Substitutions in a nanobody directed at a Cupriavidus ABM domain-containing protein

The target is an ABM domain-containing protein from Cupriavidus: MIKEIAQITIKPGMDKQFEHGVSQATPLFLRSHGCHGVQLFRSIEQPDQYTLVVDWETVDDHMVLFRESPEFQQWRGLVAETFAAPPHVHHESKVL

The starting nanobody, numbered sequentially along its chain, is: EVQLVESGGGLVQPGGSLTLSCAASGSVGSIQYMAWYRQAPGKKRELVAGIMIDGKPDYMDSVKGRFTISRDNAKNSVYLQMNSLRAEDTAVYYCAAIILLRGRWRRYWGQGTLVTVSS

This is the structural model for those sequences.
Amino acid sequence: MIKEIAQITIKPGMDKQFEHGVSQATPLFLRSHGCHGVQLFRSIEQPDQYTLVVDWETVDDHMVLFRESPEFQQWRGLVAETFAAPPHVHHESKVL
Amino acid sequence: EVQLVESGGGLVQPGGSLTLSCAASGSVGSIQYMAWYRQAPGKKRELVAGIMIDGKPDYMDSVKGRFTISRDNAKNSVYLQMNSLRAEDTAVYYCAAIILLRGRWRRYWGQGTLVTVSS
């Protein structure tokens, strides 16, 4: 089990639209192969910045299967208008 | 603790109708998405129909026009009206829900209810 960490900066005034879009996208993530959980965090210091955390069984479940799926395109359609810049994405393992 | 309890399965003749029900109980807030999956013996579990909290449904192609999904948000319940049933619809049907719990959206499963379509 690994975590996708997507760091996302949102256009001014679009934070509620983005949060709603993430909520609407939860079935797109959770029905995808290897997806087990979704969390969204908002930065306290920089409130235009969010971290999306997605639990995947493997990195390839995210970077290959999900990225190539119709679900990914639907996810982009729900949220991409709100992005001020392309998301920064990396992967982490839980060690404790 | 979240529980999903399905009911309404049974034996029905081809061309017949059946209504499945599922209720979520426990420490549930808003339920973002409720769905029905099915699994025939030796097959993978597949999504049949789902419905968002705002009532927007989706369906697999083979059930469009025959099955109708609905939900009652006040009762935390989802229903699947199955009409024009075929032998190919025989499966264990599982309720699923996407629930925000302790800051995380997760998918929860019921235990399943058997639907048999046979003459």
């Amino acid at each position: 089990m690994i975590k996708e960490i997507a760091q996302i900066t949102i256009k001014p005034g679009m934070d509620k639209q983005f949060e709603h879009g993430v909520s609407q996208a939860t079935p797109l993530f959770l029905r995808s192969h290897g997806c087990h959980g979704v969390q969204l965090f908002r930065s306290i210091e920089q409130p235009d910045q969010y971290t999306l955390v997605v639990d995947w069984e493997t990195v390839d479940d995210h970077m290959v299967l999900f990225r190539e799926s119709p679900e990914f395109q639907q996810w982009r359609g729900l949220v991409a208008e709100t992005f001020a810049a392309p998301p920064h994405v990396h992967h982490e393992s839980k060690v404790l | 603790e979240v529980q999903l309890v399905e009911s309404g399965g049974g034996l029905v003749q081809p061309g017949g109708s059946l209504t499945l029900s599922c209720a979520a109980s426990g420490s549930v807030g808003s339920i973002q998405y409720m769905a029905w999956y099915r699994q025939a013996p030796g097959k993978k579990r597949e999504l049949v129909a789902g419905i968002m909290i705002d009532g927007k449904p989706d369906y697999m192609d083979s059930v469009k026009g025959r099955f109708t999904i609905s939900r009652d948000n006040a009762k935390n319940s989802v229903y699947l009206q199955m009409n024009s049933l075929r032998a190919e619809d025989t499966a264990v049907y599982y309720c699923a829900a996407i629930i925000l719990l302790r800051g995380r959206w997760r998918r929860y499963w019921g235990q399943g209810t058997l639907v048999t379509v046979s003459s």

All structures and binding outcomes described here are computed predictions, and none has been measured.

The first round applies p.Gln32Asn + p.Met52Phe + p.Trp105Phe to the nanobody. Gln32 in CDR1 rests against target Ser23 and hydrogen-bonds to its backbone, while Met52 in CDR2 lies on target Gln24 and Pro27. Trp105 in CDR3 contacts target Val22, Ser23, Thr26 and Val38, pairing backbone to backbone with Val38. The variant comes out ahead in the prediction and becomes the baseline. Asn32 keeps the backbone bond and adds hydrogen bonds to target Ser23 and Thr26. Phe52 touches the same residues as methionine, and Phe105 retains the Thr26 and Val38 interactions. The shorter amide at 32 plausibly suits the hydroxyl groups of the target helix, although no single substitution can be credited.

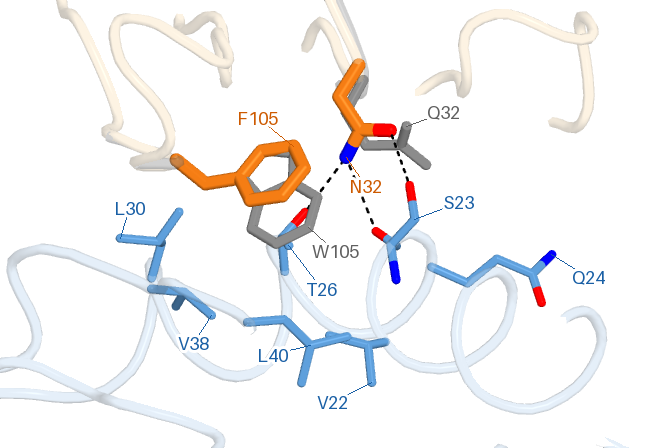
Substitutions p.Trp105Phe + p.Gln32Asn, with old side chains in gray and new ones in orange, appear beside target residues in blue, including Ser23, Thr26 and Val38. Dashes in these pictures mark polar contacts in a single prediction; the description keeps to bonds found in a majority of the models.

Round two tests p.Phe52Ile + p.Gly103Ile + p.Phe105Asp. Phe52 lies on target Gln24 and Pro27, Gly103 in CDR3 grazes target Val38 and Gln39, and Phe105 covers target Thr26 and Val38. In the prediction this design comes out far behind, with no reliable placement on the target. Burying a carboxylate where the phenyl ring sat may be costly, but the other substitutions could also contribute.

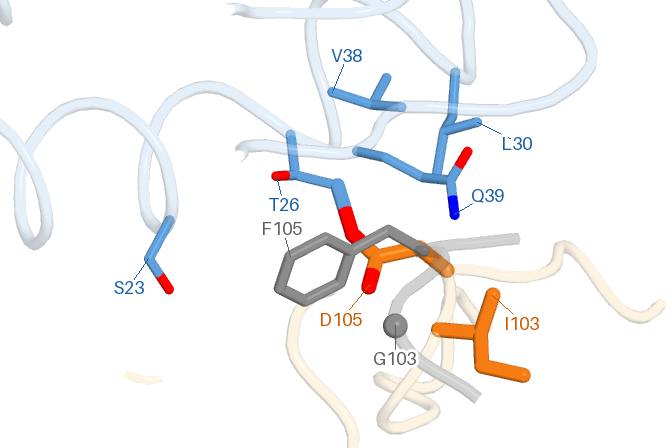
Substitutions p.Phe105Asp + p.Gly103Ile are shown with target Thr26, Val38 and Gln39.

In round three, p.Phe52Asn + p.Gly103Asp + p.Arg107Glu alters two of those sites along with Arg107 in CDR3, which leans on target Leu30 and hydrogen-bonds to its backbone. The result falls far behind the baseline, and its modelled position is uncertain. Glutamate cannot donate a hydrogen bond as arginine does, which is one possible cause.

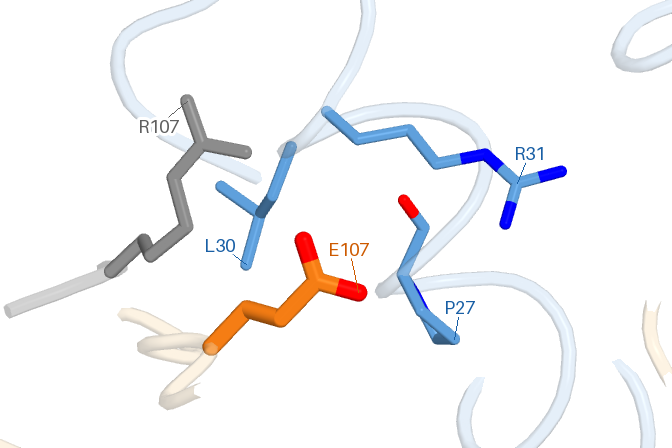
Substitution p.Arg107Glu is shown with target Pro27, Leu30 and Arg31.

Round four makes p.Tyr33Leu alone, at a CDR1 residue whose ring rests on target Pro27. Leucine comes out far behind in the prediction, and no dependable complex emerges. Aromatic faces often stack well on proline, and a branched aliphatic chain probably cannot reproduce that fit.

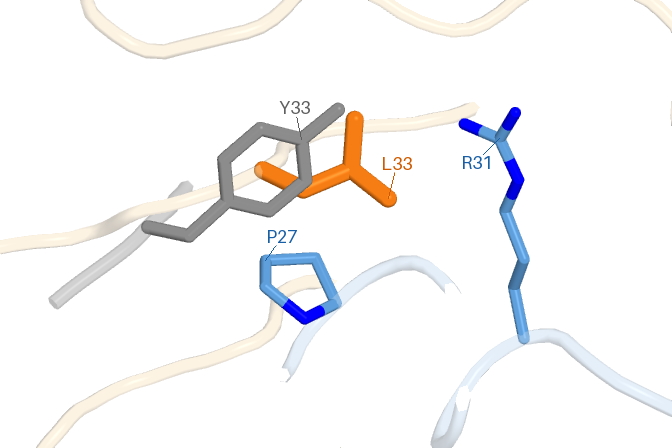
Target Pro27 and Arg31 are drawn beside p.Tyr33Leu.

Round five combines p.Tyr33Met + p.Ile98Phe + p.Arg106Thr. Tyr33 shares target Pro27 with Ile98 of CDR3, which also meets target Thr26 and Leu30, while Arg106 only brushes target Leu30 and His36. The prediction puts the combination far behind and leaves its contacts unresolved. Loss of the ring at 33 and crowding at 98 are both plausible reasons.

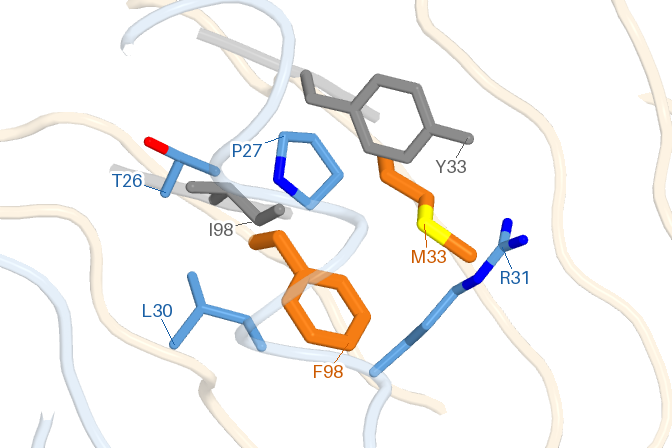
Substitutions p.Ile98Phe + p.Tyr33Met appear with target Thr26, Pro27 and Leu30.

The sixth round, p.Tyr33Ile + p.Gly103Gln + p.Phe105Leu, replaces the ring on target Pro27, the glycine near target Gln39, and the ring on target Thr26 and Val38. It comes out far behind, without a trustworthy predicted arrangement. Isoleucine and leucine remain hydrophobic, so shape may matter here, though the side chain added at 103 confounds that reading.

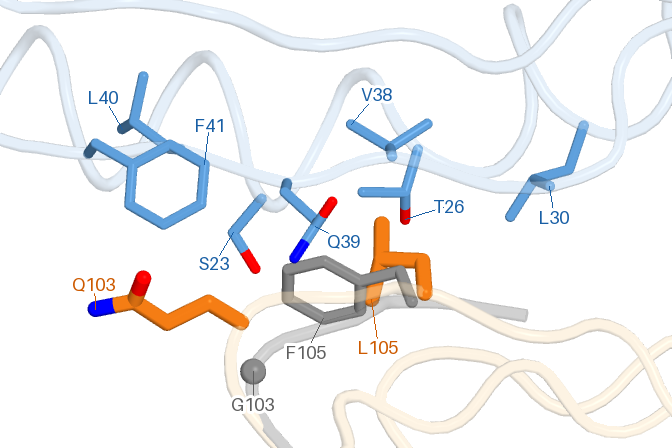
Substitutions p.Phe105Leu + p.Gly103Gln are overlaid on the earlier design's pose, near target Thr26, Val38 and Gln39.

Round seven introduces p.Ile98Leu, exchanging the residue against target Thr26, Pro27 and Leu30 for its isomer. The variant lands far behind in the prediction and cannot be placed with confidence. Since size and hydrophobicity hardly change, the helix surface seems to need the particular branching of isoleucine.

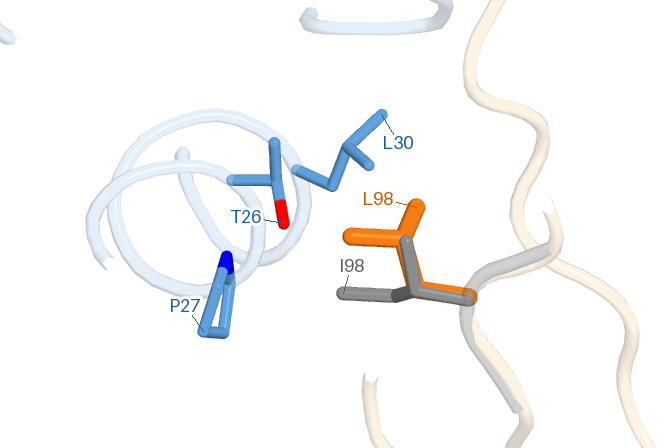
Substitution p.Ile98Leu is laid onto the earlier design's pose beside target Thr26, Pro27 and Leu30.

In round eight, p.Tyr33Asp + p.Ile98Thr + p.Gly103Tyr changes residues that meet target Pro27, together with the glycine skimming target Val38 and Gln39. This design comes out far behind, with no settled binding mode predicted. Polar groups at 33 and 98 are probably poor partners for the nonpolar proline ring.

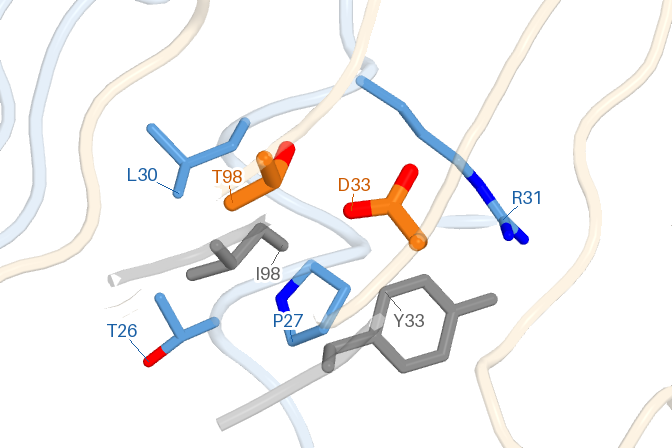
Target Thr26, Pro27, Leu30 and Arg31 accompany p.Ile98Thr + p.Tyr33Asp.

Round nine isolates p.Ile98Thr, at the contact with target Thr26, Pro27 and Leu30. Threonine comes out far behind in the prediction, and its interface is undefined. It branches like isoleucine but is smaller and polar, so, taken with the leucine result, the site appears to require both shape and nonpolar bulk.

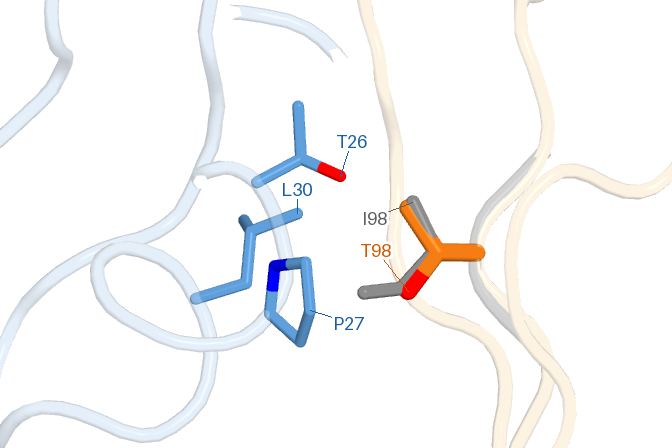
Substitution p.Ile98Thr is superimposed on the earlier design's pose with target Thr26, Pro27 and Leu30.

Round ten makes p.Arg104Ile in CDR3. Arg104 lies across Gly37 and Gln39 of a target strand and forms a salt bridge with target Asp55, but also sits near the like charge of target Lys3. Isoleucine comes out ahead in the prediction and joins the baseline. It keeps the Gly37 and Gln39 packing while shedding both charge interactions. Relief of repulsion, or the lower cost of burying a nonpolar group, may outweigh the lost bridge.

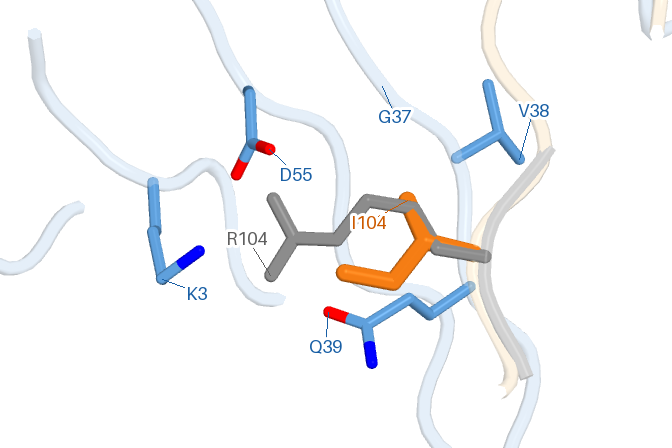
Substitution p.Arg104Ile is shown with target Lys3, Gly37, Gln39 and Asp55.

Round eleven tests p.Tyr33Trp + p.Ile104Tyr + p.Phe105Arg. The old residues touch the target at Pro27, at Gly37 and Gln39, and at Thr26 and Val38, respectively. Against the new baseline the variant comes out far behind, and no credible complex is predicted. Larger rings may fit poorly, as may a charge beside target Val38, but these effects cannot be separated.

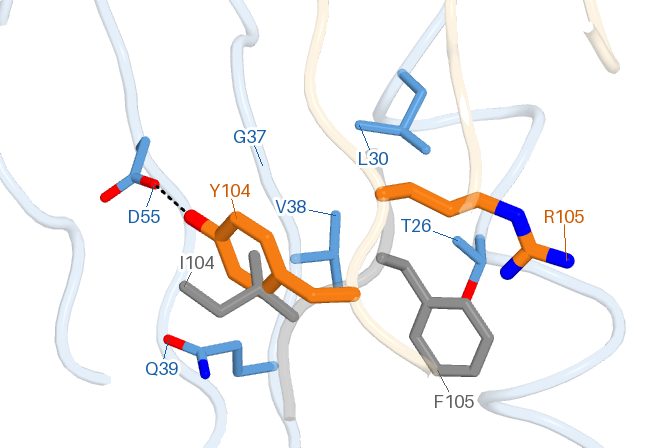
Substitutions p.Phe105Arg + p.Ile104Tyr appear with target Thr26, Gly37, Val38 and Gln39.

In round twelve, p.Ile104His replaces the isoleucine on target Gly37 and Gln39. Histidine comes out behind in the prediction. It keeps those contacts, reaches target Val38 and hydrogen-bonds to target Asp55. Elsewhere, binder Asp58 gains a salt bridge with target Arg31, while binder Arg107 loses its packing against target Leu30. That loss, or the cost of burying a polar ring, may exceed the value of the added contacts.

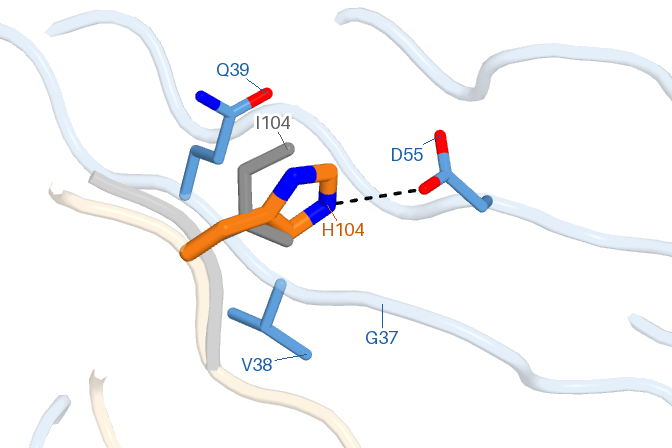
Target Gly37, Val38, Gln39 and Asp55 are drawn around p.Ile104His.

Round thirteen applies p.Phe52Met + p.Asp58Glu in CDR2. Phe52 rests on target Gln24 and Pro27. Asp58, which paired with target Arg31 in the starting design, has no stable contact in the baseline. The prediction places the pair ahead, and both substitutions are carried forward. The restored Met52 touches the same residues as phenylalanine, and Glu58 forms a salt bridge with Arg31. The longer reach of glutamate is a likely reason, although it is not tested alone.

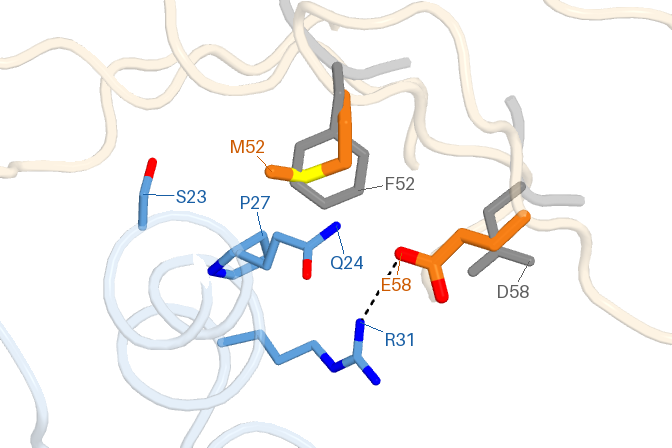
Substitutions p.Phe52Met + p.Asp58Glu are shown with target Gln24, Pro27 and Arg31.

Round fourteen examines p.Met52Trp, where methionine lies against target Gln24 and Pro27. The two designs come out about level in the prediction, so the baseline keeps methionine. Tryptophan preserves the packing and adds a hydrogen bond to the Gln24 backbone without evident benefit. The site seems to accommodate large hydrophobic groups of different shapes.

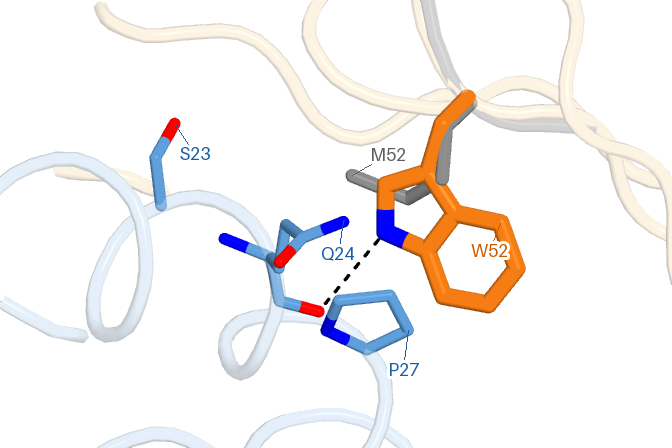
Substitution p.Met52Trp appears beside target Ser23, Gln24 and Pro27.

In round fifteen, p.Asn32Ser shortens the residue that hydrogen-bonds to target Ser23 and Thr26. Serine comes out far behind in the prediction. It loses those bonds and merely grazes Thr26, while binder Met52 no longer rests on target Pro27. Serine is probably too short to bridge the site, and the asparagine may also help to seat the neighbouring loop.

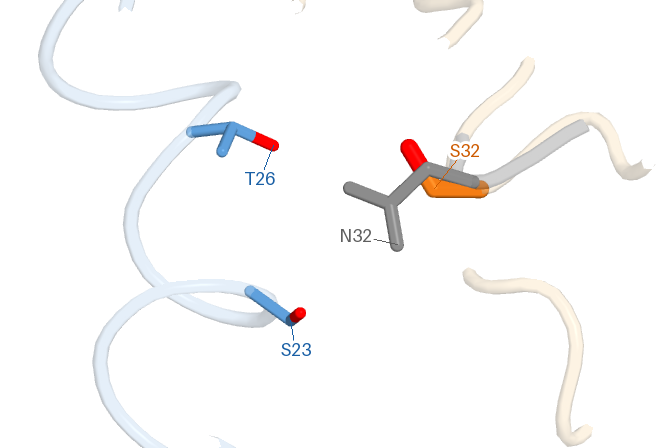
Target Ser23 and Thr26 are drawn with p.Asn32Ser.

Round sixteen pairs p.Tyr33His + p.Arg106Asn. Tyr33 sits on target Pro27, and in this baseline Arg106 hydrogen-bonds to the backbone of target His36. The prediction leaves the variant far behind. His33 still meets Pro27, but Asn106 makes only glancing contact with target Leu30, His36 and Gly37. The lost bond may be responsible, as may the smaller, more polar ring at 33.

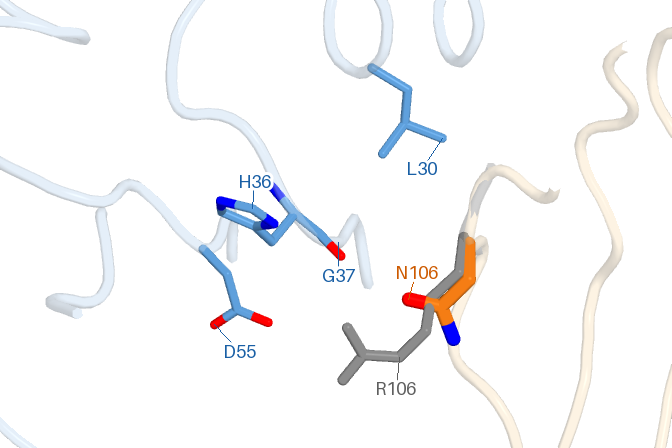
Substitution p.Arg106Asn is shown with target Leu30, His36 and Gly37.

Round seventeen, p.Tyr33Trp + p.Gly103Gln + p.Arg106Trp, alters the same contacts with target Pro27 and His36, plus the glycine beside target Val38 and Gln39. It comes out far behind, and the predicted docking is unreliable. The added bulk may be hard to accommodate, but there are no dependable contacts to show where.

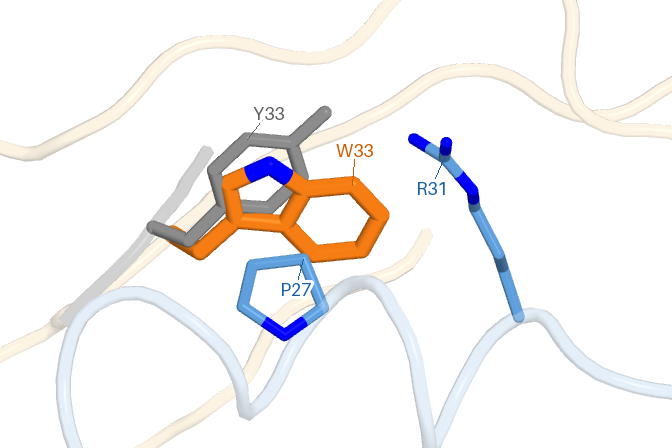
Substitution p.Tyr33Trp appears with target Pro27 and Arg31.

Round eighteen introduces p.Asn32Gln + p.Lys56Ser + p.Pro57Thr. Asn32 bonds to target Ser23 and Thr26, whereas Lys56 and Pro57 in CDR2 have no consistent target contact. In the prediction the design comes out far behind. Gln32 only brushes Ser23 and Thr26, and the new CDR2 residues remain unengaged. Glutamine may be too long for the bonding geometry of asparagine, though removing the proline could also loosen CDR2.

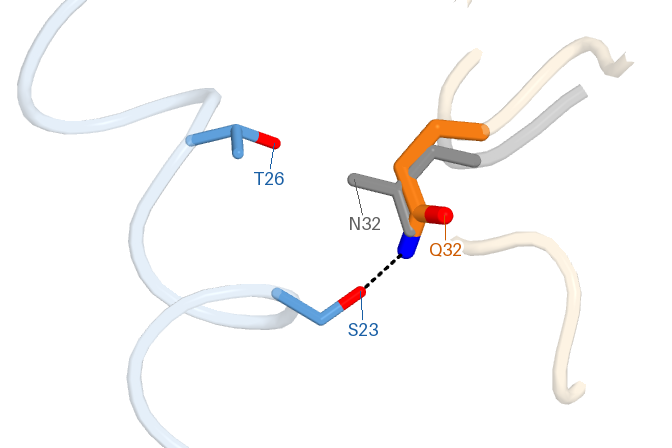
Substitution p.Asn32Gln is shown beside target Ser23 and Thr26.

In round nineteen, p.Asn32Gln + p.Arg106His replaces the hydrogen-bonding partners of target Ser23, Thr26 and His36. The variant finishes far behind in the prediction, with no well-defined orientation. Disturbing bonds to both helix and strand could explain this, but neither substitution is isolated.

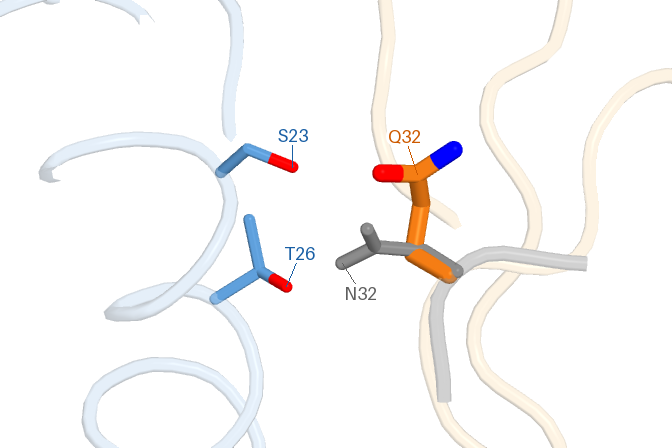
Substitution p.Asn32Gln is overlaid on the earlier design's pose near target Ser23 and Thr26.

The best design overall is the baseline from round thirteen, which comes out far ahead of the starting nanobody and has a confidently predicted interface. It carries p.Gln32Asn + p.Asp58Glu + p.Arg104Ile + p.Trp105Phe, giving the sequence: EVQLVESGGGLVQPGGSLTLSCAASGSVGSINYMAWYRQAPGKKRELVAGIMIDGKPEYMDSVKGRFTISRDNAKNSVYLQMNSLRAEDTAVYYCAAIILLRGIFRRYWGQGTLVTVSS

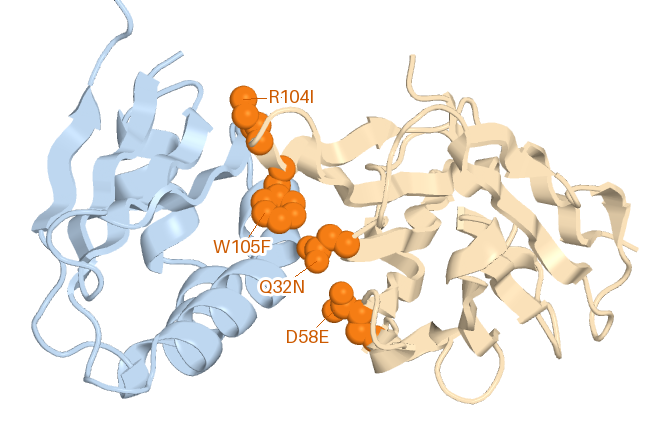
The whole final complex shows the target in pale blue and the binder in pale orange, with side chains that differ from the start as orange spheres.

Against the target helix, the predictions favor binder Asn32 for hydrogen bonds to Ser23 and Thr26, binder Tyr33 on Pro27, and binder Ile98 against Thr26, Pro27 and Leu30. Binder position 52 accepts methionine or tryptophan about equally, and glutamate at 58 reaches target Arg31. Along the target strand, they favor nonpolar isoleucine at 104 over residues that bond to target Asp55, together with phenylalanine at 105, whose backbone pairs with target Val38. Arginines at binder positions 106 and 107 supply hydrogen bonds to the target backbone at His36 and Leu30.

The predictions most clearly disfavor serine at 32, leucine at 33, and leucine or threonine at 98, each tested alone. Charge at 105 and replacement of binder Gly103, Arg106 or Arg107 also look unfavorable, although that evidence comes only from combined substitutions. Overall, a close side-chain fit appears to count for more on this target than additional polar contacts.